# Nanobody substitutions against a bacterial cobalamin adenosyltransferase

The target was a bacterial cobalamin adenosyltransferase, or possibly one domain of it.

Target sequence: MTKTVQQTTLHWEAALTVARGALLKGQELGIRVAVAVMDRGGNLLAFARDPGAPFHSAKIAEDKATTSAGFGLPTKQWWPVLEGMNSPGLLAGIAAVPRMVVFGGGVPVYVGQDCIAGVGVSGGSEEEDEICARAGLAAAGLTADPG

The site combined a largely helical, hydrophobic surface, including target F71, W78, V81 and M85, with strands and loops bearing target R40, Y110, Q113, D114 and P146. The binder was a nanobody, with three binding loops, CDR1 to CDR3.

Starting nanobody: EVQLVESGGGLVQAGDSLRLSCTASGRTSNIWAMAWFRQAPGKEREFVSVIIIQLGITDYADSVRGRFSISADSAKNTVYLQMNSLKPEDTAVYYCAVPDPRIVINLRKPEDYGHWGQGTQVTVSS

Backbone model:
Amino acid sequence: MTKTVQQTTLHWEAALTVARGALLKGQELGIRVAVAVMDRGGNLLAFARDPGAPFHSAKIAEDKATTSAGFGLPTKQWWPVLEGMNSPGLLAGIAAVPRMVVFGGGVPVYVGQDCIAGVGVSGGSEEEDEICARAGLAAAGLTADPG
Amino acid sequence: EVQLVESGGGLVQAGDSLRLSCTASGRTSNIWAMAWFRQAPGKEREFVSVIIIQLGITDYADSVRGRFSISADSAKNTVYLQMNSLKPEDTAVYYCAVPDPRIVINLRKPEDYGHWGQGTQVTVSS
Repeated sequence: MTKTVQQTTLHWEAALTVARGALLKGQELGIRVAVAVMDRGGNLLAFARDPGAPFHSAKIAEDKATTSAGFGLPTKQWWPVLEGMNSPGLLAGIAAVPRMVVFGGGVPVYVGQDCIAGVGVSGGSEEEDEICARAGLAAAGLTADPG
Repeated sequence: EVQLVESGGGLVQAGDSLRLSCTASGRTSNIWAMAWFRQAPGKEREFVSVIIIQLGITDYADSVRGRFSISADSAKNTVYLQMNSLKPEDTAVYYCAVPDPRIVINLRKPEDYGHWGQGTQVTVSS
């Protein structure tokens, strides 16, 4: 029987580049953000925060990164998926799932077809947060899209 | 790649039960949902059921709700479809599928799925 597996994860230098790039994009947009980069195991690889970012943004950024890394989906895609299931009790209850975020600002990190990490940004609108996350990936030569 | 293999199809009589299995192999680490669709001759593929595996959240087409049950065994990368109270109109090729993460918005739509099994025939005689 197979007893071990090999897994690709994101190098810490790339994670820091992503975090810095996302924060710099926030400055360009005129917003103050927190940025988290998480591996698929829920371990924080990099964090950067504008001191002016809202208090709650640090945890929200981490949860966005965790959600996107865990499922391999941008966090914005969750709401339409859940709405398509037409279960109001589920929509209300999903907020109680630990570390689950169903609104925009988190994106996965892909190498080929493998999701290896997630990036979360919080501090602006959902759209602005996602723009920052994707700009961070671009700064590191990474992508949120599966190959 | 991801490979999906269905099994458990066959010929049964109306009122009988049948259990289908779908086992995933290959690149399975990104699979977060698995669905069943079916296609009767001359018809389009139609949604049957889906499970969001890590959450245990399920959905069913109205035509099978209360009769069919979807479940997952994550340790085996396998999803099951328990089909009870089968009717002749359940006759179809049953396919399992996983969503395409680039495009998925609606788990009921076959066009939002990127990988498909070869199918297993279910035939329900009256």

Residues are numbered sequentially along each chain, not by an antibody scheme. Every structure and binding outcome here was predicted from a modeled interface rather than measured. Each candidate was built from, and compared with, the best design so far, called the incumbent.

## Candidate 1: N30W, W32I, I57K and T58F

In CDR1, N30 hydrogen-bonded to target R40 and the Q113 backbone, while W32 packed against target F71, L73 and W78. In CDR2, I57 lay against target M85 and L90, and T58 grazed M85.

The variant's predicted affinity decreased sharply, and it was discarded. No reliable binding arrangement emerged. Removing an aromatic ring and placing a charge beside hydrophobic residues were both plausible, unseparated causes.

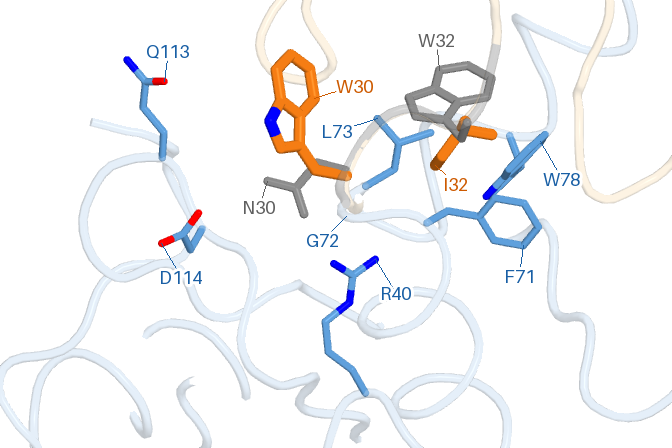
W32I and N30W, laid onto the earlier pose near target R40, F71 and W78, with old side chains gray, new ones orange and target residues blue. In every panel, a dashed line is a polar contact in that particular model; the description keeps to bonds found in a majority of the models.

## Candidate 2: I52L and D59I

In CDR2, I52 packed against target W78 and M85, and D59 also touched M85.

Following these substitutions, predicted binding was reduced, so the incumbent stayed. Both replacements kept their partners. Two hydrogen bonds appeared elsewhere, but binder I57 lost target M85 and binder P101 lost its bond to target Q77, suggesting an unfavorable shift in fit.

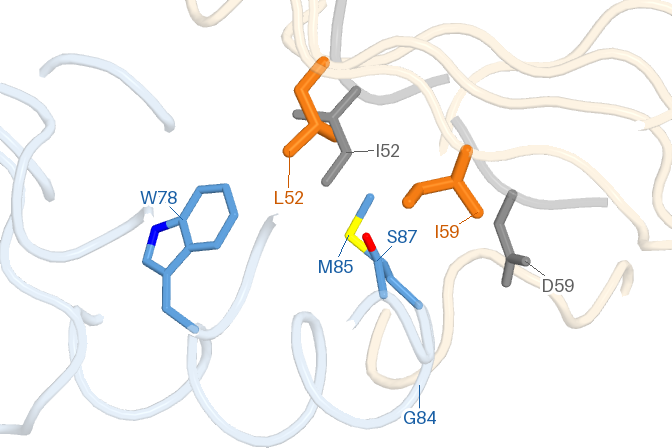
I52L and D59I beside target W78 and M85.

## Candidate 3: I105T

In CDR3, I105 rested on target P80 and formed a backbone-to-backbone hydrogen bond with target V81.

With I105T in place, the nanobody was predicted to bind better, and it became the incumbent. Threonine is smaller and more polar, but it made the same contacts, leaving the gain unexplained.

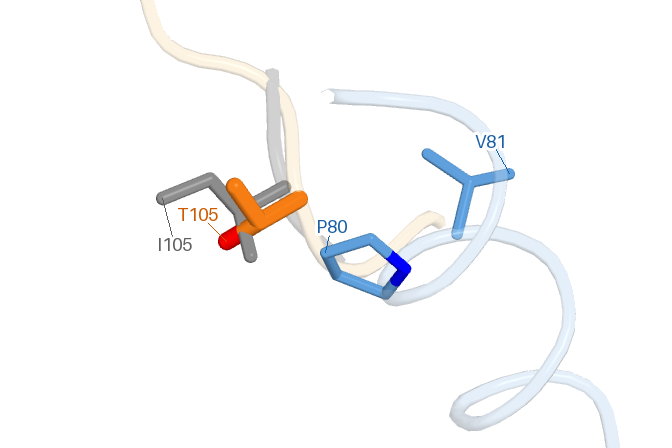
I105T beside target P80 and V81.

## Candidate 4: Q54L and T105F

Q54 in CDR2 packed against target F71, while T105 held target P80 and V81.

Predicted affinity fell relative to the incumbent, and the pair was dropped. F105 added packing on target Q77, and binder N30 bonded to the target C115 backbone, but L54 found no stable partner. Losing that F71 contact may have outweighed the additions.

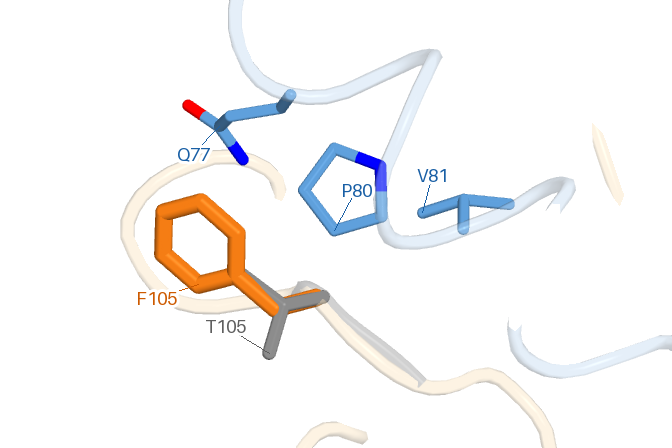
T105F beside target Q77, P80 and V81.

## Candidate 5: T105L

This substitution changed only T105, the neighbor of target P80 and V81.

The prediction showed neither gain nor loss, so threonine stayed. Leucine preserved both contacts and also reached target Q77. The position apparently did not require a polar side chain, and extra packing brought no net benefit.

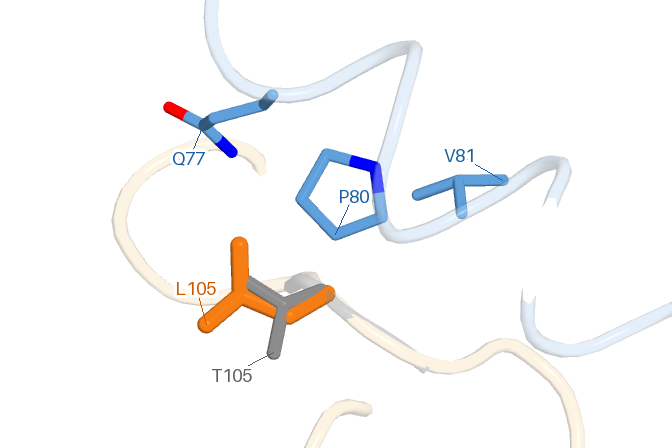
T105L beside target Q77, P80 and V81.

## Candidate 6: I57L and P101Y

I57 touched target M85 and L90, and the backbone of P101 in CDR3 bonded to target Q77.

Predicted recognition of the target was poorer, and neither substitution was kept. L57 retained only L90. Y101 reached target L73, Y110 and P146, but the backbone bonds from binder positions 101, 104 and 105 to target Q77 and V81 disappeared. The bulky ring may have displaced CDR3.

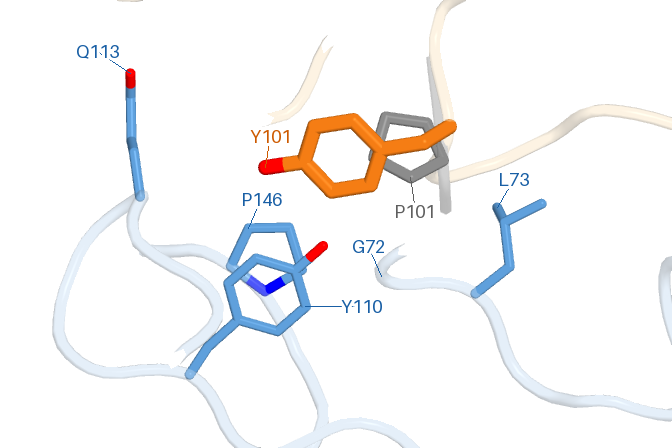
P101Y among target L73, Y110 and P146.

## Candidate 7: R27M, N30S, R102K and I103A

In CDR1, R27 touched target Q113 and formed a salt bridge with D114, while N30 bonded to the Q113 backbone. In CDR3, R102 packed on target P146 and bonded to the G147 backbone; I103 brushed target Q77.

The variant's predicted affinity decreased, and it was set aside. M27 packed on target Q113 and D114, S30 on Y110, and K102 on P146. Binder S29 gained a bond to target D114, perhaps too little to replace three lost polar interactions.

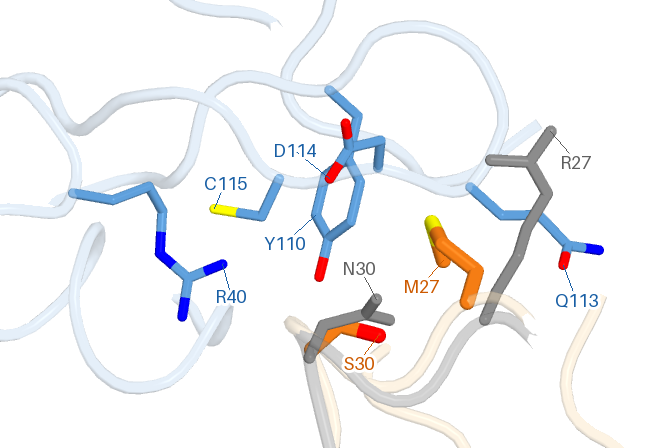
N30S and R27M near target Y110, Q113 and D114.

## Candidate 8: R102N

Here R102, which contacted target P146 and G147, was changed alone.

Following R102N, predicted binding was reduced, so arginine remained. Asparagine kept P146 but lost the G147 hydrogen bond. Arginine's length and positive charge probably suited the target's acidic C-terminal end.

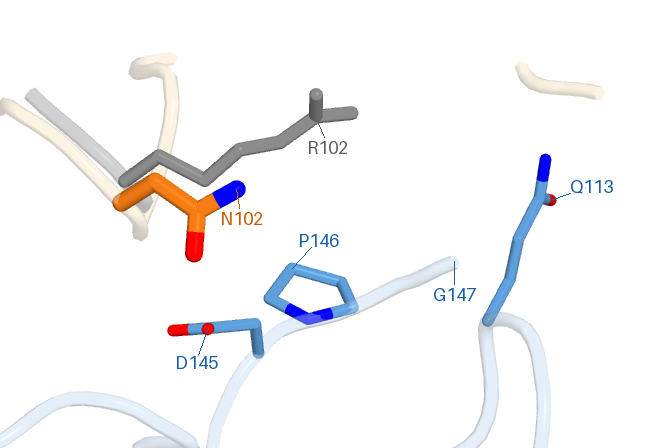
R102N near target D145, P146 and G147.

## Candidate 9: N30G and W32F

N30 bonded to the target Q113 backbone, and W32 packed against target F71, L73, W78 and V81.

With both substitutions in place, the nanobody was predicted to bind better and became the incumbent. G30 only skimmed the surface, and F32 kept every partner but V81. However, binder S29 gained a bond to the target C115 backbone, while binder P101 and R102 reached target P146 and D145, respectively. The smaller pair may have let the loops settle closer.

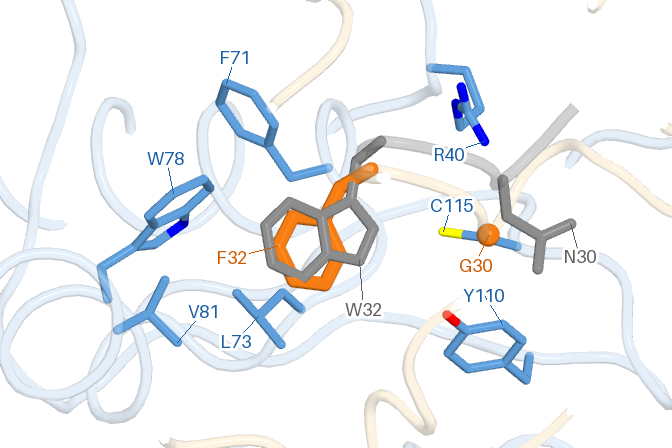
W32F and N30G near target F71, L73, W78 and Y110.

## Candidate 10: R27H, G30L, T58P and D59F

R27 contacted target Q113 and paired with D114, while G30 skimmed target F71, Y110, Q113 and C115. T58 grazed target M85, and D59 packed on it.

Predicted affinity fell steeply, and the incumbent stood. H27 exchanged the salt bridge for a hydrogen bond, L30 packed on target Y110, Q113 and P146, and F59 kept M85. Despite gains elsewhere, binder I57, P101 and R102 each lost packing. Bulk at 30 or proline's backbone constraint at 58 may have distorted the fit.

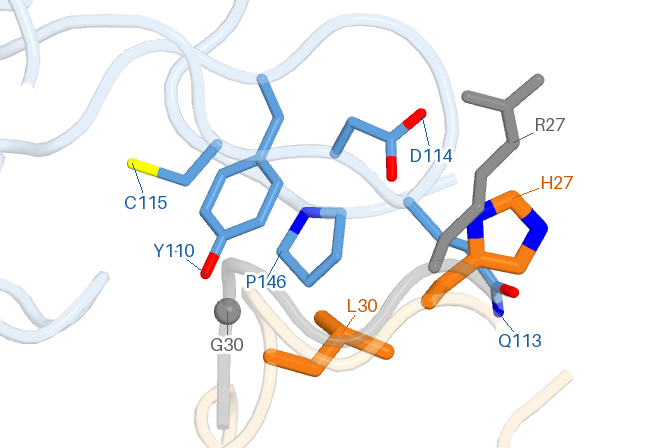
G30L and R27H near target Y110, Q113 and D114.

## Candidate 11: L55M and N106T

L55 in CDR2 packed against target F71, and N106 in CDR3 lightly touched target V81.

The pair was dropped, with far weaker predicted binding. M55 extended to target I94, and T106 remained peripheral. Binder P101 lost its bond to target Q77 and binder T105 its packing on target P80, so disturbance of CDR3 was a possible cause.

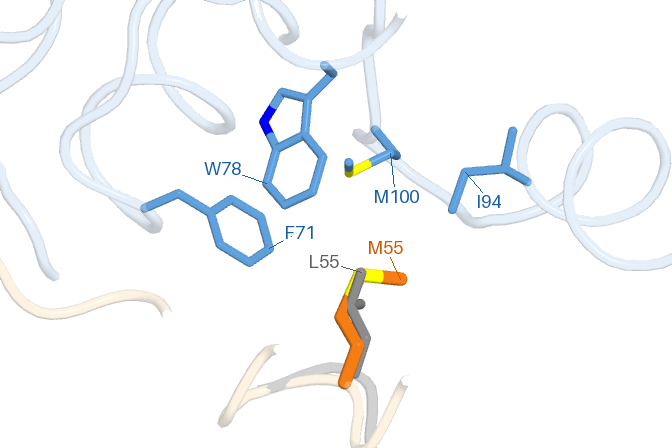
L55M near target F71, W78 and I94.

## Candidate 12: R27A, S29E, N106H and H115F

R27 contacted target Q113 and D114, and S29 in CDR1 bonded to target R40 and C115. In CDR3, N106 grazed target V81 and H115 bonded to target Q113.

Predicted recognition roughly equaled the incumbent's, and nothing was carried forward. A27 lost the salt bridge to target D114, but E29 formed one with target R40 and made backbone bonds to D114 and C115. H106 packed on target G84, and F115 on target Q113. Gains and losses may have canceled.

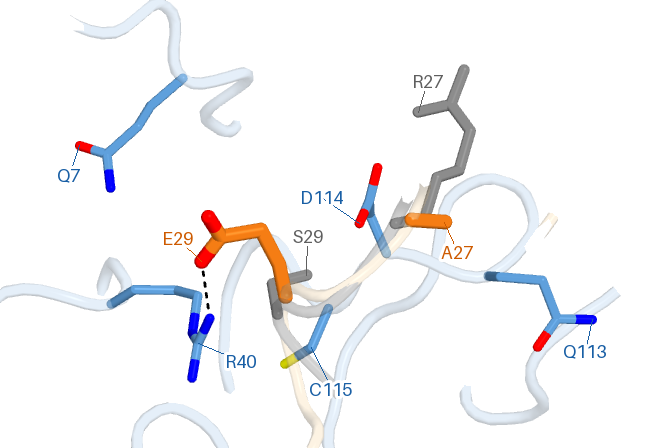
S29E and R27A near target R40, Q113 and D114.

## Candidate 13: P101V

P101 packed on target P146 and bonded through its backbone to target Q77.

The variant's predicted affinity was maintained, so proline stayed. Valine added packing on target L73 and Y110 and, unlike tyrosine in candidate 6, preserved the Q77 bond. A compact hydrophobic side chain apparently fitted without being an advantage on its own.

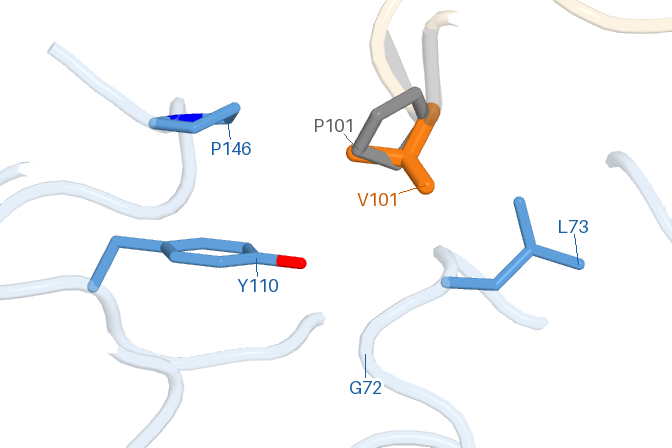
P101V among target L73, Y110 and P146.

## Candidate 14: S29R and F32W

S29 bonded to target R40 and C115, while F32 packed against target F71, L73 and W78.

Following these substitutions, predicted binding was reduced, and both were rejected. R29 lost the hydrogen bonds, perhaps repelled by target R40. W32 kept the ring's partners, but the packing on target P146 and D145 gained in candidate 9 vanished. Either substitution could have contributed.

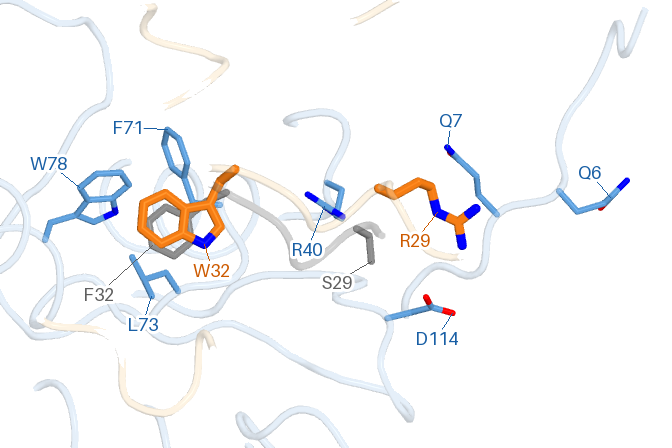
F32W and S29R near target R40, F71, L73 and W78.

## Candidate 15: R27Q, G56D, T58I and P101V

R27 packed on target Q113 and D114, forming a salt bridge with the latter. G56 in CDR2 had no lasting contact, T58 grazed target M85, and P101 contacted target Q77 and P146.

With all four in place, the nanobody was predicted to bind better and became the incumbent. Q27 hydrogen-bonded to target D114 and the V111 and Q113 backbones, and binder framework residue V2 reached target Q113. V101 again added target L73 and Y110, while D56 and I58 made no stable contacts. Since P101V alone had been neutral, the gain probably involved its companions, perhaps glutamine's amide, which both donates and accepts hydrogen bonds.

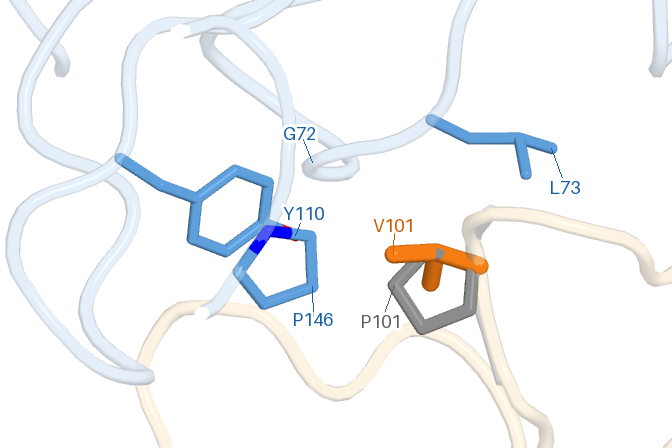
P101V among target G72, L73, Y110 and P146.

## Candidate 16: T105V and L107Q

T105 held target P80 and V81, and L107 in CDR3 packed against V81.

Predicted affinity fell sharply, and the incumbent was retained. The complex could not be modeled with confidence. Because position 105 had tolerated hydrophobic leucine, the likelier cause was polar glutamine replacing a hydrophobic contact at 107, although this was not tested alone.

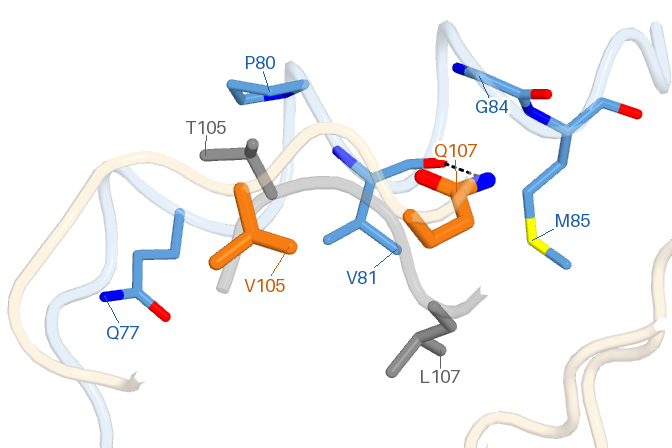
L107Q and T105V near target P80, V81 and M85.

## Candidate 17: S29Q, I52L, R102N and T105I

S29 bonded to target R40, D114 and C115, and I52 packed on target W78 and M85. R102 lay against target D145 and P146, and T105 against target P80 and V81.

This variant was dropped, with much weaker predicted binding. L52 kept its partners, but Q29 lost R40, N102 only brushed the target, and I105 lost the V81 bond. Asparagine at 102 and isoleucine at 105 had each been disfavored individually, so their penalties may have accumulated.

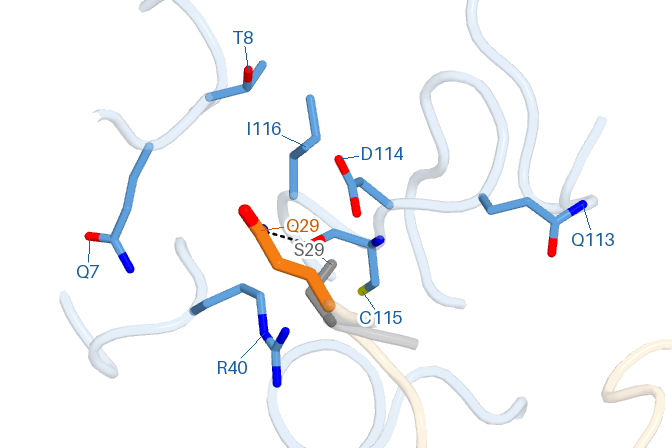
S29Q near target R40, D114 and C115.

## Candidate 18: Q27T, G30W, I52K and R102Y

Q27 bonded to target V111, Q113 and D114, and G30 lay lightly against the surface nearby. I52 packed on target W78 and M85, and R102 on target D145 and P146.

Predicted recognition was far poorer, and the variant was discarded. No dependable model of the complex resulted. As in candidate 1, tryptophan at 30 accompanied a lysine facing hydrophobic residues, so crowding and charge burial were both possible causes.

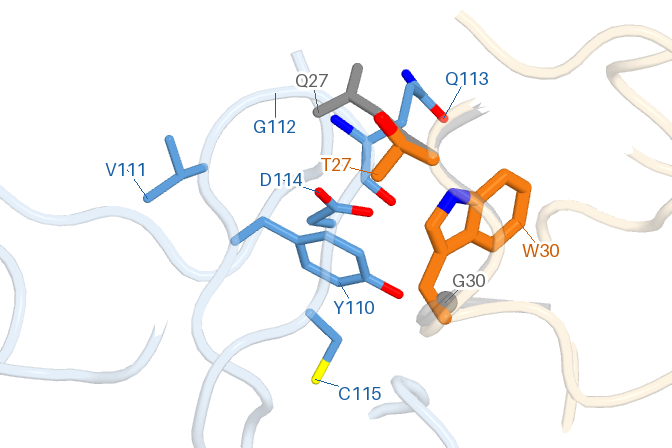
Q27T and G30W, laid onto the earlier pose near target Y110, Q113 and D114.

## The resulting design

Candidate 15 was the best overall, carrying R27Q, N30G, W32F, G56D, T58I, P101V and I105T. It was predicted to bind far better than the starting nanobody, with a confidently modeled interface.

Final nanobody: EVQLVESGGGLVQAGDSLRLSCTASGQTSGIFAMAWFRQAPGKEREFVSVIIIQLDIIDYADSVRGRFSISADSAKNTVYLQMNSLKPEDTAVYYCAVPDVRIVTNLRKPEDYGHWGQGTQVTVSS

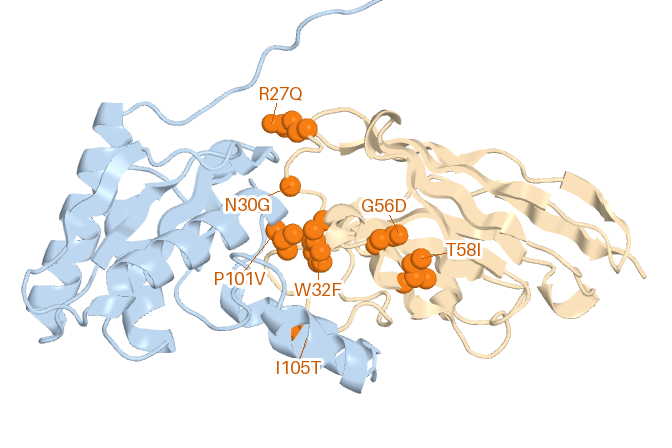
The final complex, with the target pale blue, the binder pale orange and side chains differing from the start as orange spheres.

## What the target asked of a binder

The predictions favored hydrophobic coverage of the helical surface: binder F32 on target F71, L73 and W78; binder I52, L55 and I57 across target F71, W78, M85 and L90; and binder L107 on target V81. Binder Q54 and D59 bordered this patch.

At the strands and loops, they favored hydrogen-bonding residues at binder 27 and 29, facing target R40 and V111 to C115, with glycine at 30. In CDR3, they favored a long arginine at 102 beside target D145 and P146, compact proline or valine at 101, and threonine or leucine at 105, with the backbone bonds to target Q77 and V81 intact.

Features to avoid were bulk at binder 30 or 101, arginine at 29, asparagine at 102, and polar replacements at 52, 57 or 107. Apart from asparagine at 102, these warnings came from combined substitutions and remained tentative. Added packing alone did not reliably improve predicted binding, particularly when existing hydrogen bonds were lost.